# Mutating a minibinder against a TRM10-type methyltransferase

The target was a SAM-dependent MTase TRM10-type domain-containing protein from Candidatus Hadarchaeia, or possibly one domain of it. Every structure and every verdict on binding here was computed, not measured.

Target sequence: MLFAIEHLEENLSEWLLIEYSHAAKIAGRENMVITNVTDEEDFRKLSKIAKVERASVREVLSNKRLIVLDPQAKRCLSPVDGKADAVVVGGILGDYPPRHRTSKLLTKFLPGAKARNIGKFQLSIDGAVYVAKEILGGRRLEEIPMIFGLEIEASRKHSVYLPYAYPLVDGKPLISCELVNYLKRKG

Starting design, 68 residues: NDGRDGELQSIEVEFRPLPDGSSRYEIFVFLVTGAIVRFIVPGSATAAEIERIVRRLRRKYDAARRNR

Folding the sequences together gives this model.
């Protein structure tokens, strides 16, 4: 399955780059394209982790059967959606409170795409790619174990709480070592 | 600027007496993403020490915002 991340943040933060990199590893780098990358420095950085396109996904995949992952979608992603040519994910970090940026910035501009949710909770970009890949491989969403809210202990006196849903893989939250190290360095 | 480069939303300090008779400060750094960073400081810390720590944390998370 081809995954397309539409780059929608104003700037490519280290956090976002780490999530994009982990998402590309989960999908397989040959199955990932990062679209809407207009900044030349960002294009150079992202080209190291996946195929990159300056144009929006709506142009790059204009005649393709698309699934767009959108928390506001009425229908849940299911294995039959694997007939699509690609799954589109918004390159958007989480907000508190939620601002529904996927609908506003992505889904509205893909009227021919089928919108699907992967639960009513917020996943990281890499978490969304993992869950979508598992569902398209035959798992039901309710069969994917998740933790809601993740606490990372950097030391006895320093911790970080992430208010997102994380899939559990072999009983462990799916979070990249690079993101954990980044968060510990900020402390 | 509330772009995705800026991390800091607010910093809050709470004083917590503990069941064993000791105490501590908990300093919460609220990020725009919803992430919450917590630091534990001894309850014996003075107001000036707490203010110095908060100022240092504010600079750290604001500096990450301005990386250009």

The binder's third strand lay alongside the target's chain, with I36, R38 and I40 making backbone hydrogen bonds to target Y161, S159 and K157. Its N-terminal loop reached target D95, Y182 and K186, while its helix rested against target K186 and G187. Each mutant was made from, and compared with, the best design so far, called the incumbent.

1. The first mutant combined G43A, K60R, Y61F and D62E. Binder K60 and Y61 had packed against target K186 and hydrogen-bonded to its backbone; G43 and D62 had no steady contact. The mutant ranked lower and could not be placed reliably. Disturbing the helix contacts may have been responsible.

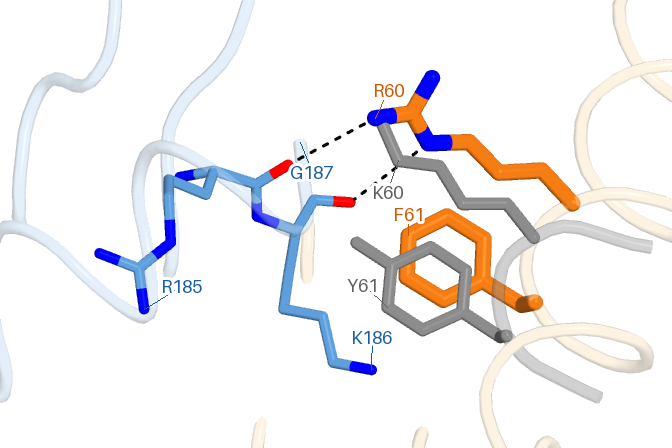
K60R and Y61F near target K186 and G187, with old side chains gray, new ones orange and target residues blue. The close-ups each come from a single predicted structure, whose polar contacts are dashed; the text follows the consensus of the predictions, so the two can differ.

2. Next came R4M, G34L, K60D and A64Q. Binder R4 had formed a salt bridge with target D95, G34 had grazed target P163 and its surroundings, and K60 and A64 had met target K186. The modelled interaction became far weaker, with no dependable pose. Losing the salt bridge or crowding the glycine's site could have contributed.

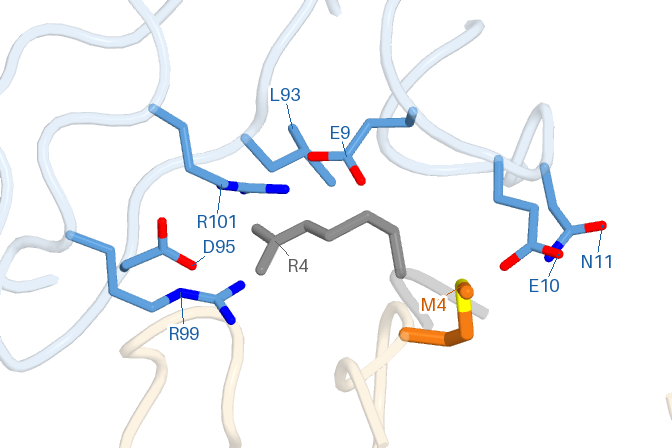
R4M near target E9, D95, R99 and R101.

3. R4K, T33Q, I36G and V37F changed residues that had contacted target D95, Y164, Y161 and V160, respectively. This design ranked lower, and its placement was uncertain. Flexible glycine may have loosened the pairing strand, though its effect was not isolated.

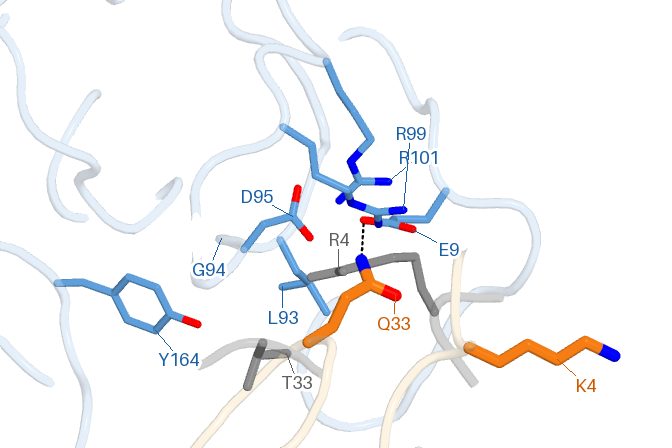
T33Q and R4K with target D95, R101 and Y164.

4. G43A was tried alone, at a loop position with no lasting target contact. The ranking stayed about level, and the starting design remained the incumbent. Alanine made no steady contact either, suggesting that the first mutant's loss involved its other mutations.

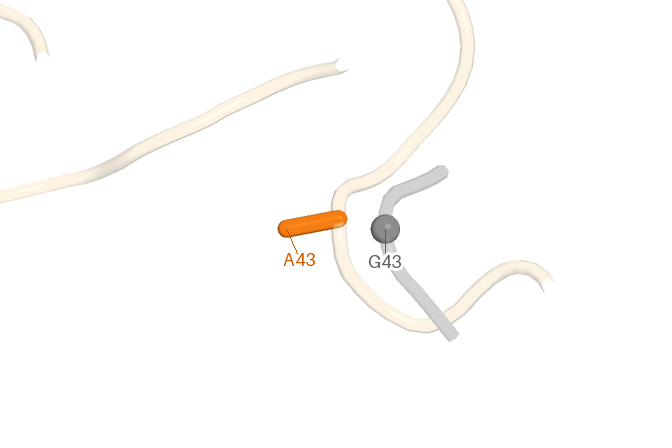
G43A, with no target residue close enough to draw.

5. D5Q, I36V, V37S and I40D came together. Binder D5 had brushed target S13, while I36, V37 and I40 had leaned on target Y161, V160 and K157. The modelled interaction was essentially unchanged, so none was kept. Binder Q5 packed against target S13, and packing thinned at 36 and 37. The backbone bonds at 36 and 40 survived, which may explain the tolerance.

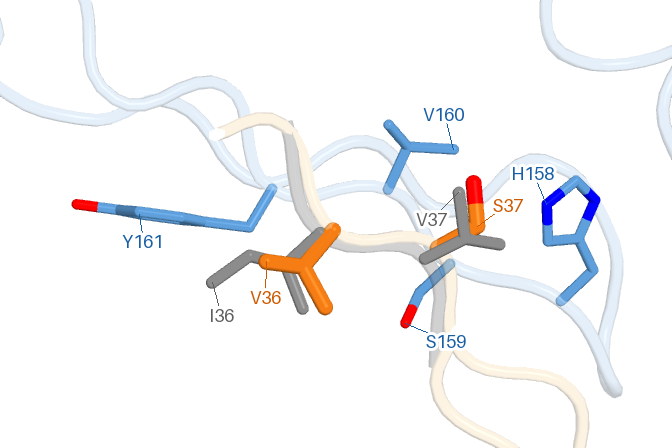
I36V and V37S beside target H158 through Y161.

6. In E7R, G34A, R38A and I40L, two mutations hit salt bridges: binder E7 to target K186 and binder R38 to target E151. G34 had made only glancing contacts, and I40 had paired with target K157. The result ranked lower and lacked a trustworthy pose. Placing a positive charge near target K186 was one possible cause.

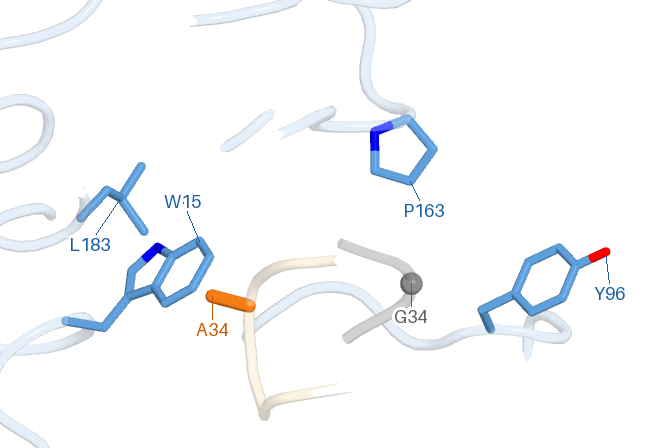
G34A, overlaid on the earlier pose, near target W15, Y96 and P163.

7. R38H replaced the arginine that bridged to target E151 and paired with target S159. It ranked about the same and was not carried forward. Histidine lost the salt bridge but kept the backbone bond, so the charge pair appeared dispensable.

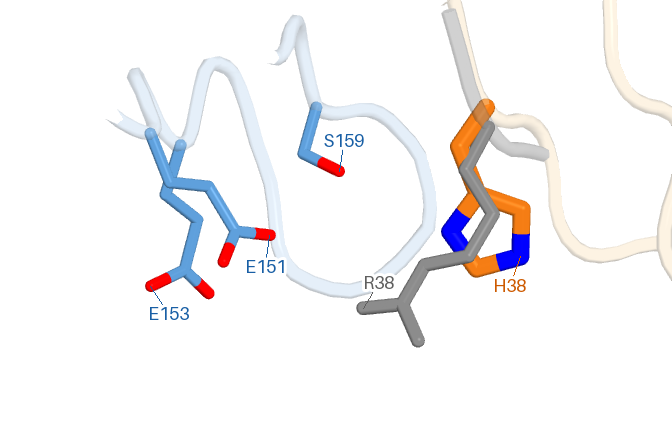
R38H with target E151, E153 and S159.

8. I36Y put an aromatic ring where isoleucine had both paired with and packed against target Y161. The modelled interaction weakened, leaving no clear docking position. Isoleucine's branching near the backbone favors strands, and the bulkier tyrosine may have fitted this one less well.

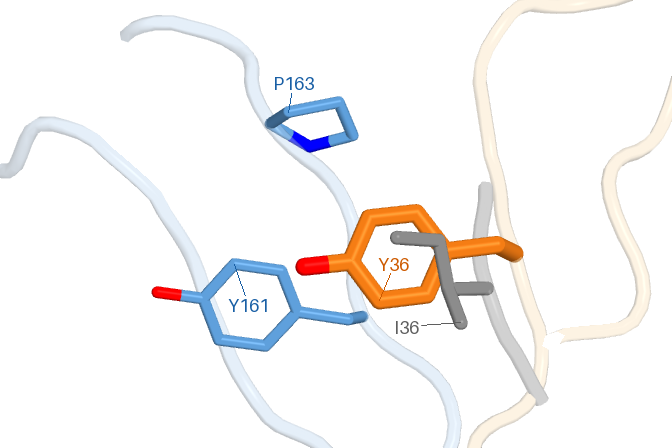
I36Y beside target Y161 and P163.

9. D5P, I36V, K60G and A64M altered a light touch on target S13, the contact with target Y161, and two helix residues next to target K186. The mutant ranked lower, with its pose unresolved. Since I36V had been tolerated in another combination, a rigid proline in the loop or a glycine in the helix seemed likelier culprits.

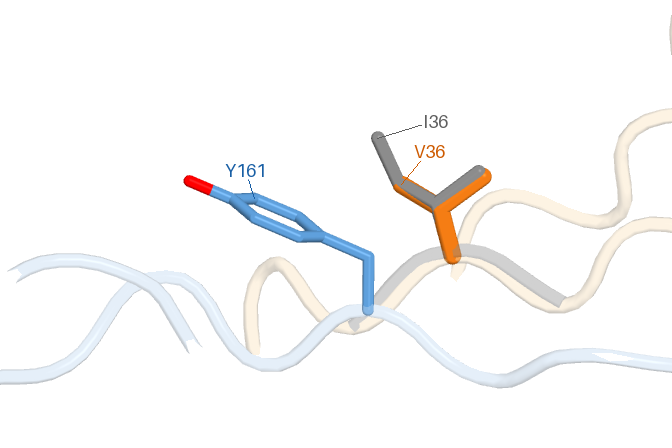
I36V beside target Y161.

10. I36M again changed only the partner of target Y161. The modelled interaction got weaker, and no reliable contacts could be read. Methionine is hydrophobic but unbranched and flexible, suggesting that shape mattered here as well as greasiness.

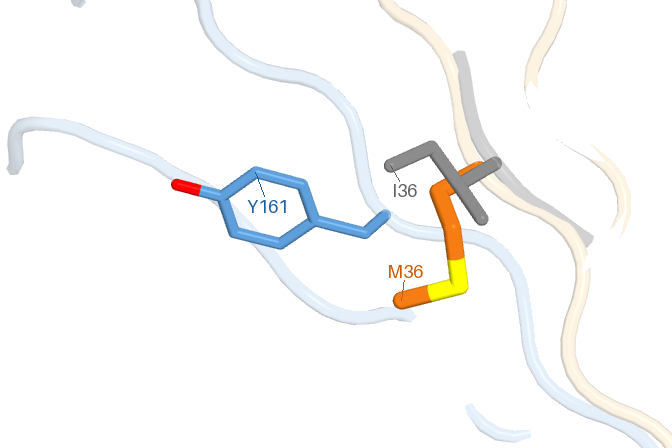
I36M beside target Y161.

11. G3I, V32A, A35G and A64E changed lightly engaged positions. Binder G3 had no steady partner, and the others had only skimmed the target, near its Y96, W15 and K186, respectively. The design ranked far lower and had no convincing placement. Those faint contacts did not explain the drop, though glycine may have destabilized the strand.

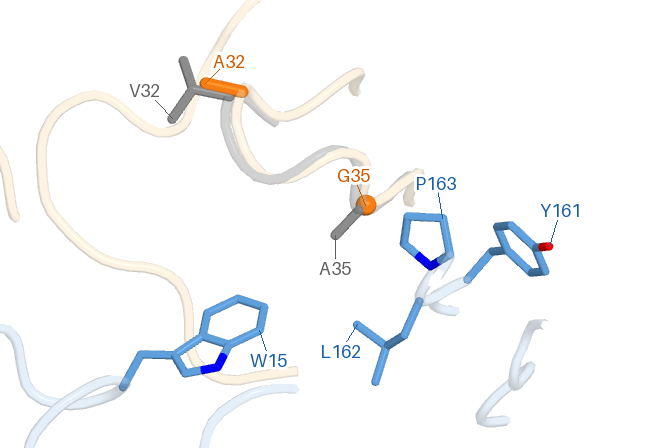
A35G and V32A, overlaid on the earlier pose, near target W15, Y161 and P163.

12. E7R, T33I, R38L and F39R followed. Binder E7 and R38 had bridged to target K186 and E151, T33 had bonded to target Y164, and F39 had rested on target H158 and G187. A far weaker modelled interaction resulted, without a credible pose. Reversing the charge at 7 and losing the ring at 39 were both plausible causes.

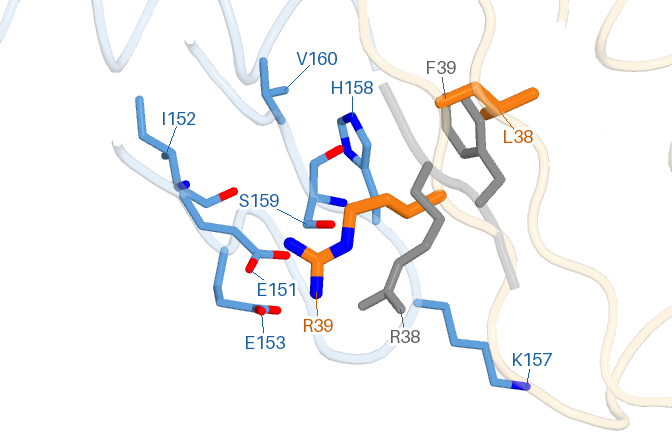
F39R and R38L, overlaid on the earlier pose, near target E151, H158 and S159.

13. V37N introduced a polar amide where valine had packed against target V160. The mutant ranked higher and became the incumbent. Asparagine kept that packing and added a hydrogen bond to target H158, the likely source of the gain. Elsewhere, the backbone of binder N1 picked up a bond to target S13.

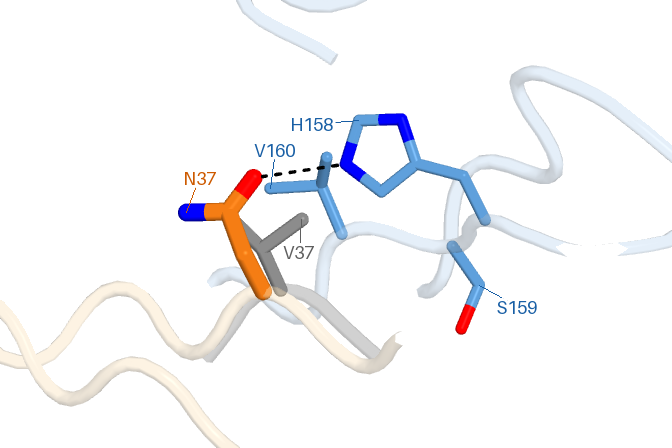
V37N with target H158, S159 and V160.

14. D2P, T46S and Y61F accompanied the reversion N37V. Binder D2 had contacted target E9 and S13, T46 had no steady partner, Y61 lay against target K186, and N37 had bonded to target H158. The modelled interaction got much weaker. The bond to H158 vanished, P2 made no steady contact, and binder N1 released target S13, while F61 still met target K186. The strand and loop losses probably both counted.

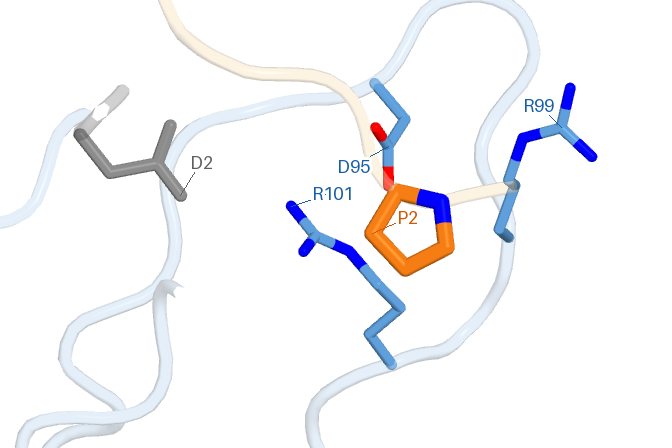
D2P, with the old binder overlaid on the new pose, near target D95, R99 and R101.

15. G6F, T33N, I50V and Y61F were tried together. Binder G6 had only grazed target K186, T33 had bonded through its backbone to target Y164, I50 had no steady contact, and Y61 had leaned on target K186. This mutant ranked far higher, and all four mutations joined N37 in the incumbent. Binder F6 packed against target Y182, L183 and K186, N33 kept the backbone bond, V50 stayed out of contact, and F61 shifted to target G187. Binder D5 gained packing on target Y182, while R4 lost its salt bridge and N1 its bond to target S13. Covering a largely nonpolar patch with the new ring at 6 was an attractive explanation, but G6F was never tested alone.

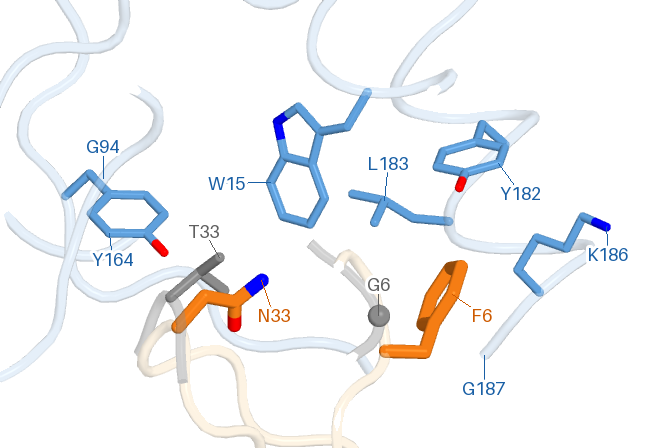
T33N and G6F with target Y164, Y182, L183 and K186.

16. D5L replaced an aspartate that now hydrogen-bonded to target S13, Y182 and the backbone of W15. The modelled interaction weakened sharply. Leucine packed against target W15 and L93 but made none of those bonds. Although similar in size, a hydrocarbon apparently could not stand in for the carboxylate's polar network.

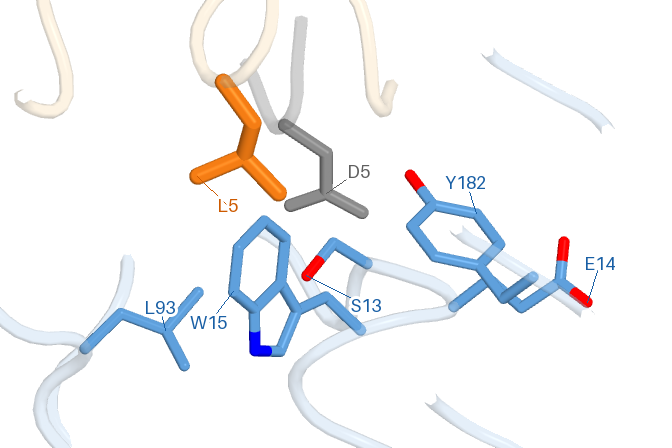
D5L among target S13, W15, L93 and Y182.

17. N33F changed the loop residue whose backbone bonded to target Y164. It ranked lower. Phenylalanine preserved that bond and even added packing against target L93, so the contacts did not account for the result.

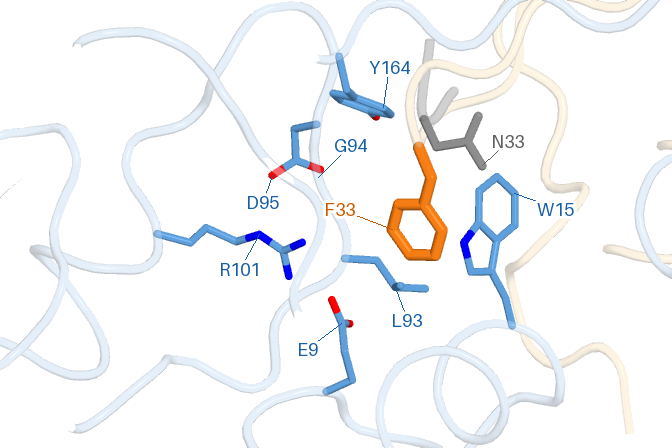
N33F near target L93, G94 and Y164.

18. N1R, D5M, V32E and N33H changed two loops. Binder N1 had paired with the backbone of target E14, D5 had held its polar network, V32 had brushed target Y96, and N33 had bonded to target Y164. The mutant ranked far lower. Binder E32 gained a salt bridge to target R99, and H33 added bonds to target G94 and D95. However, M5 had no steady contact, R1 sat near the like-charged target K45, and F6 traded target Y182 and K186 for W15. Given D5L, losing the aspartate probably contributed.

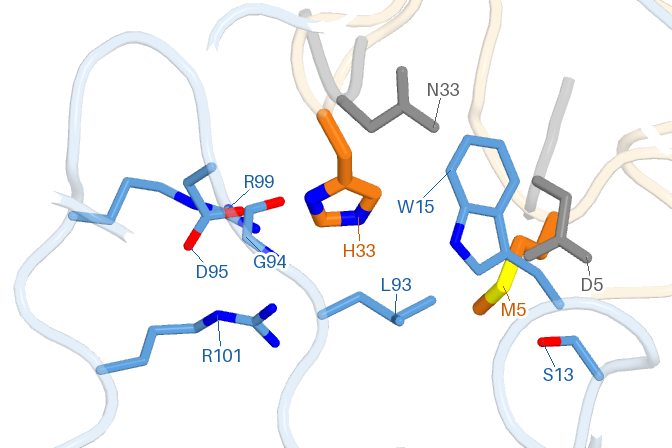
N33H and D5M with target S13, W15, G94 and D95.

The best design overall was mutant 15, carrying G6F, T33N, V37N, I50V and Y61F. It ranked far higher than the start, and its interface was predicted with confidence.

Final sequence: NDGRDFELQSIEVEFRPLPDGSSRYEIFVFLVNGAINRFIVPGSATAAEVERIVRRLRRKFDAARRNR

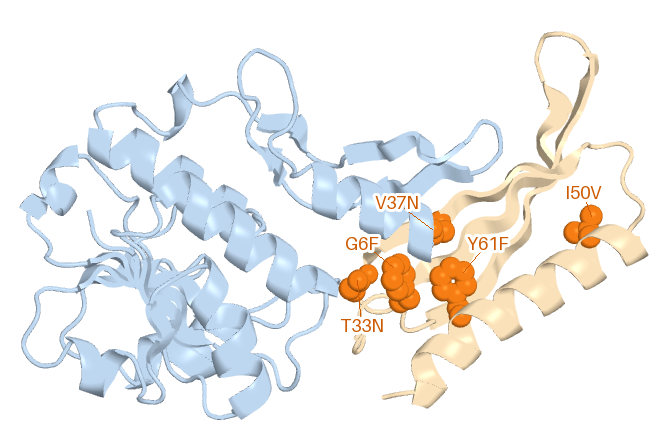
The final complex, with the target pale blue, the binder pale orange and side chains that differ from the start as orange spheres.

The predictions favored a binder strand paired through positions 36, 38 and 40 with target Y161, S159 and K157. Position 36 suited isoleucine, with valine tolerated in one combination, while tyrosine and methionine ranked lower. Position 37 preferred an asparagine able to bond to target H158, and 38 did not need its salt bridge. Phenylalanines at 39 and 61 covered target G187, though neither was tested alone.

In the N-terminal loop, the predictions favored aspartate at 5, linking target S13, W15 and Y182, and probably an aromatic ring at 6 against target Y182, L183 and K186. They argued against hydrophobic replacements for that aspartate, phenylalanine at 33 and, on evidence from combinations only, arginine at 7 or new glycines in the strand or helix. Extra contacts did not by themselves make the modelled interaction stronger.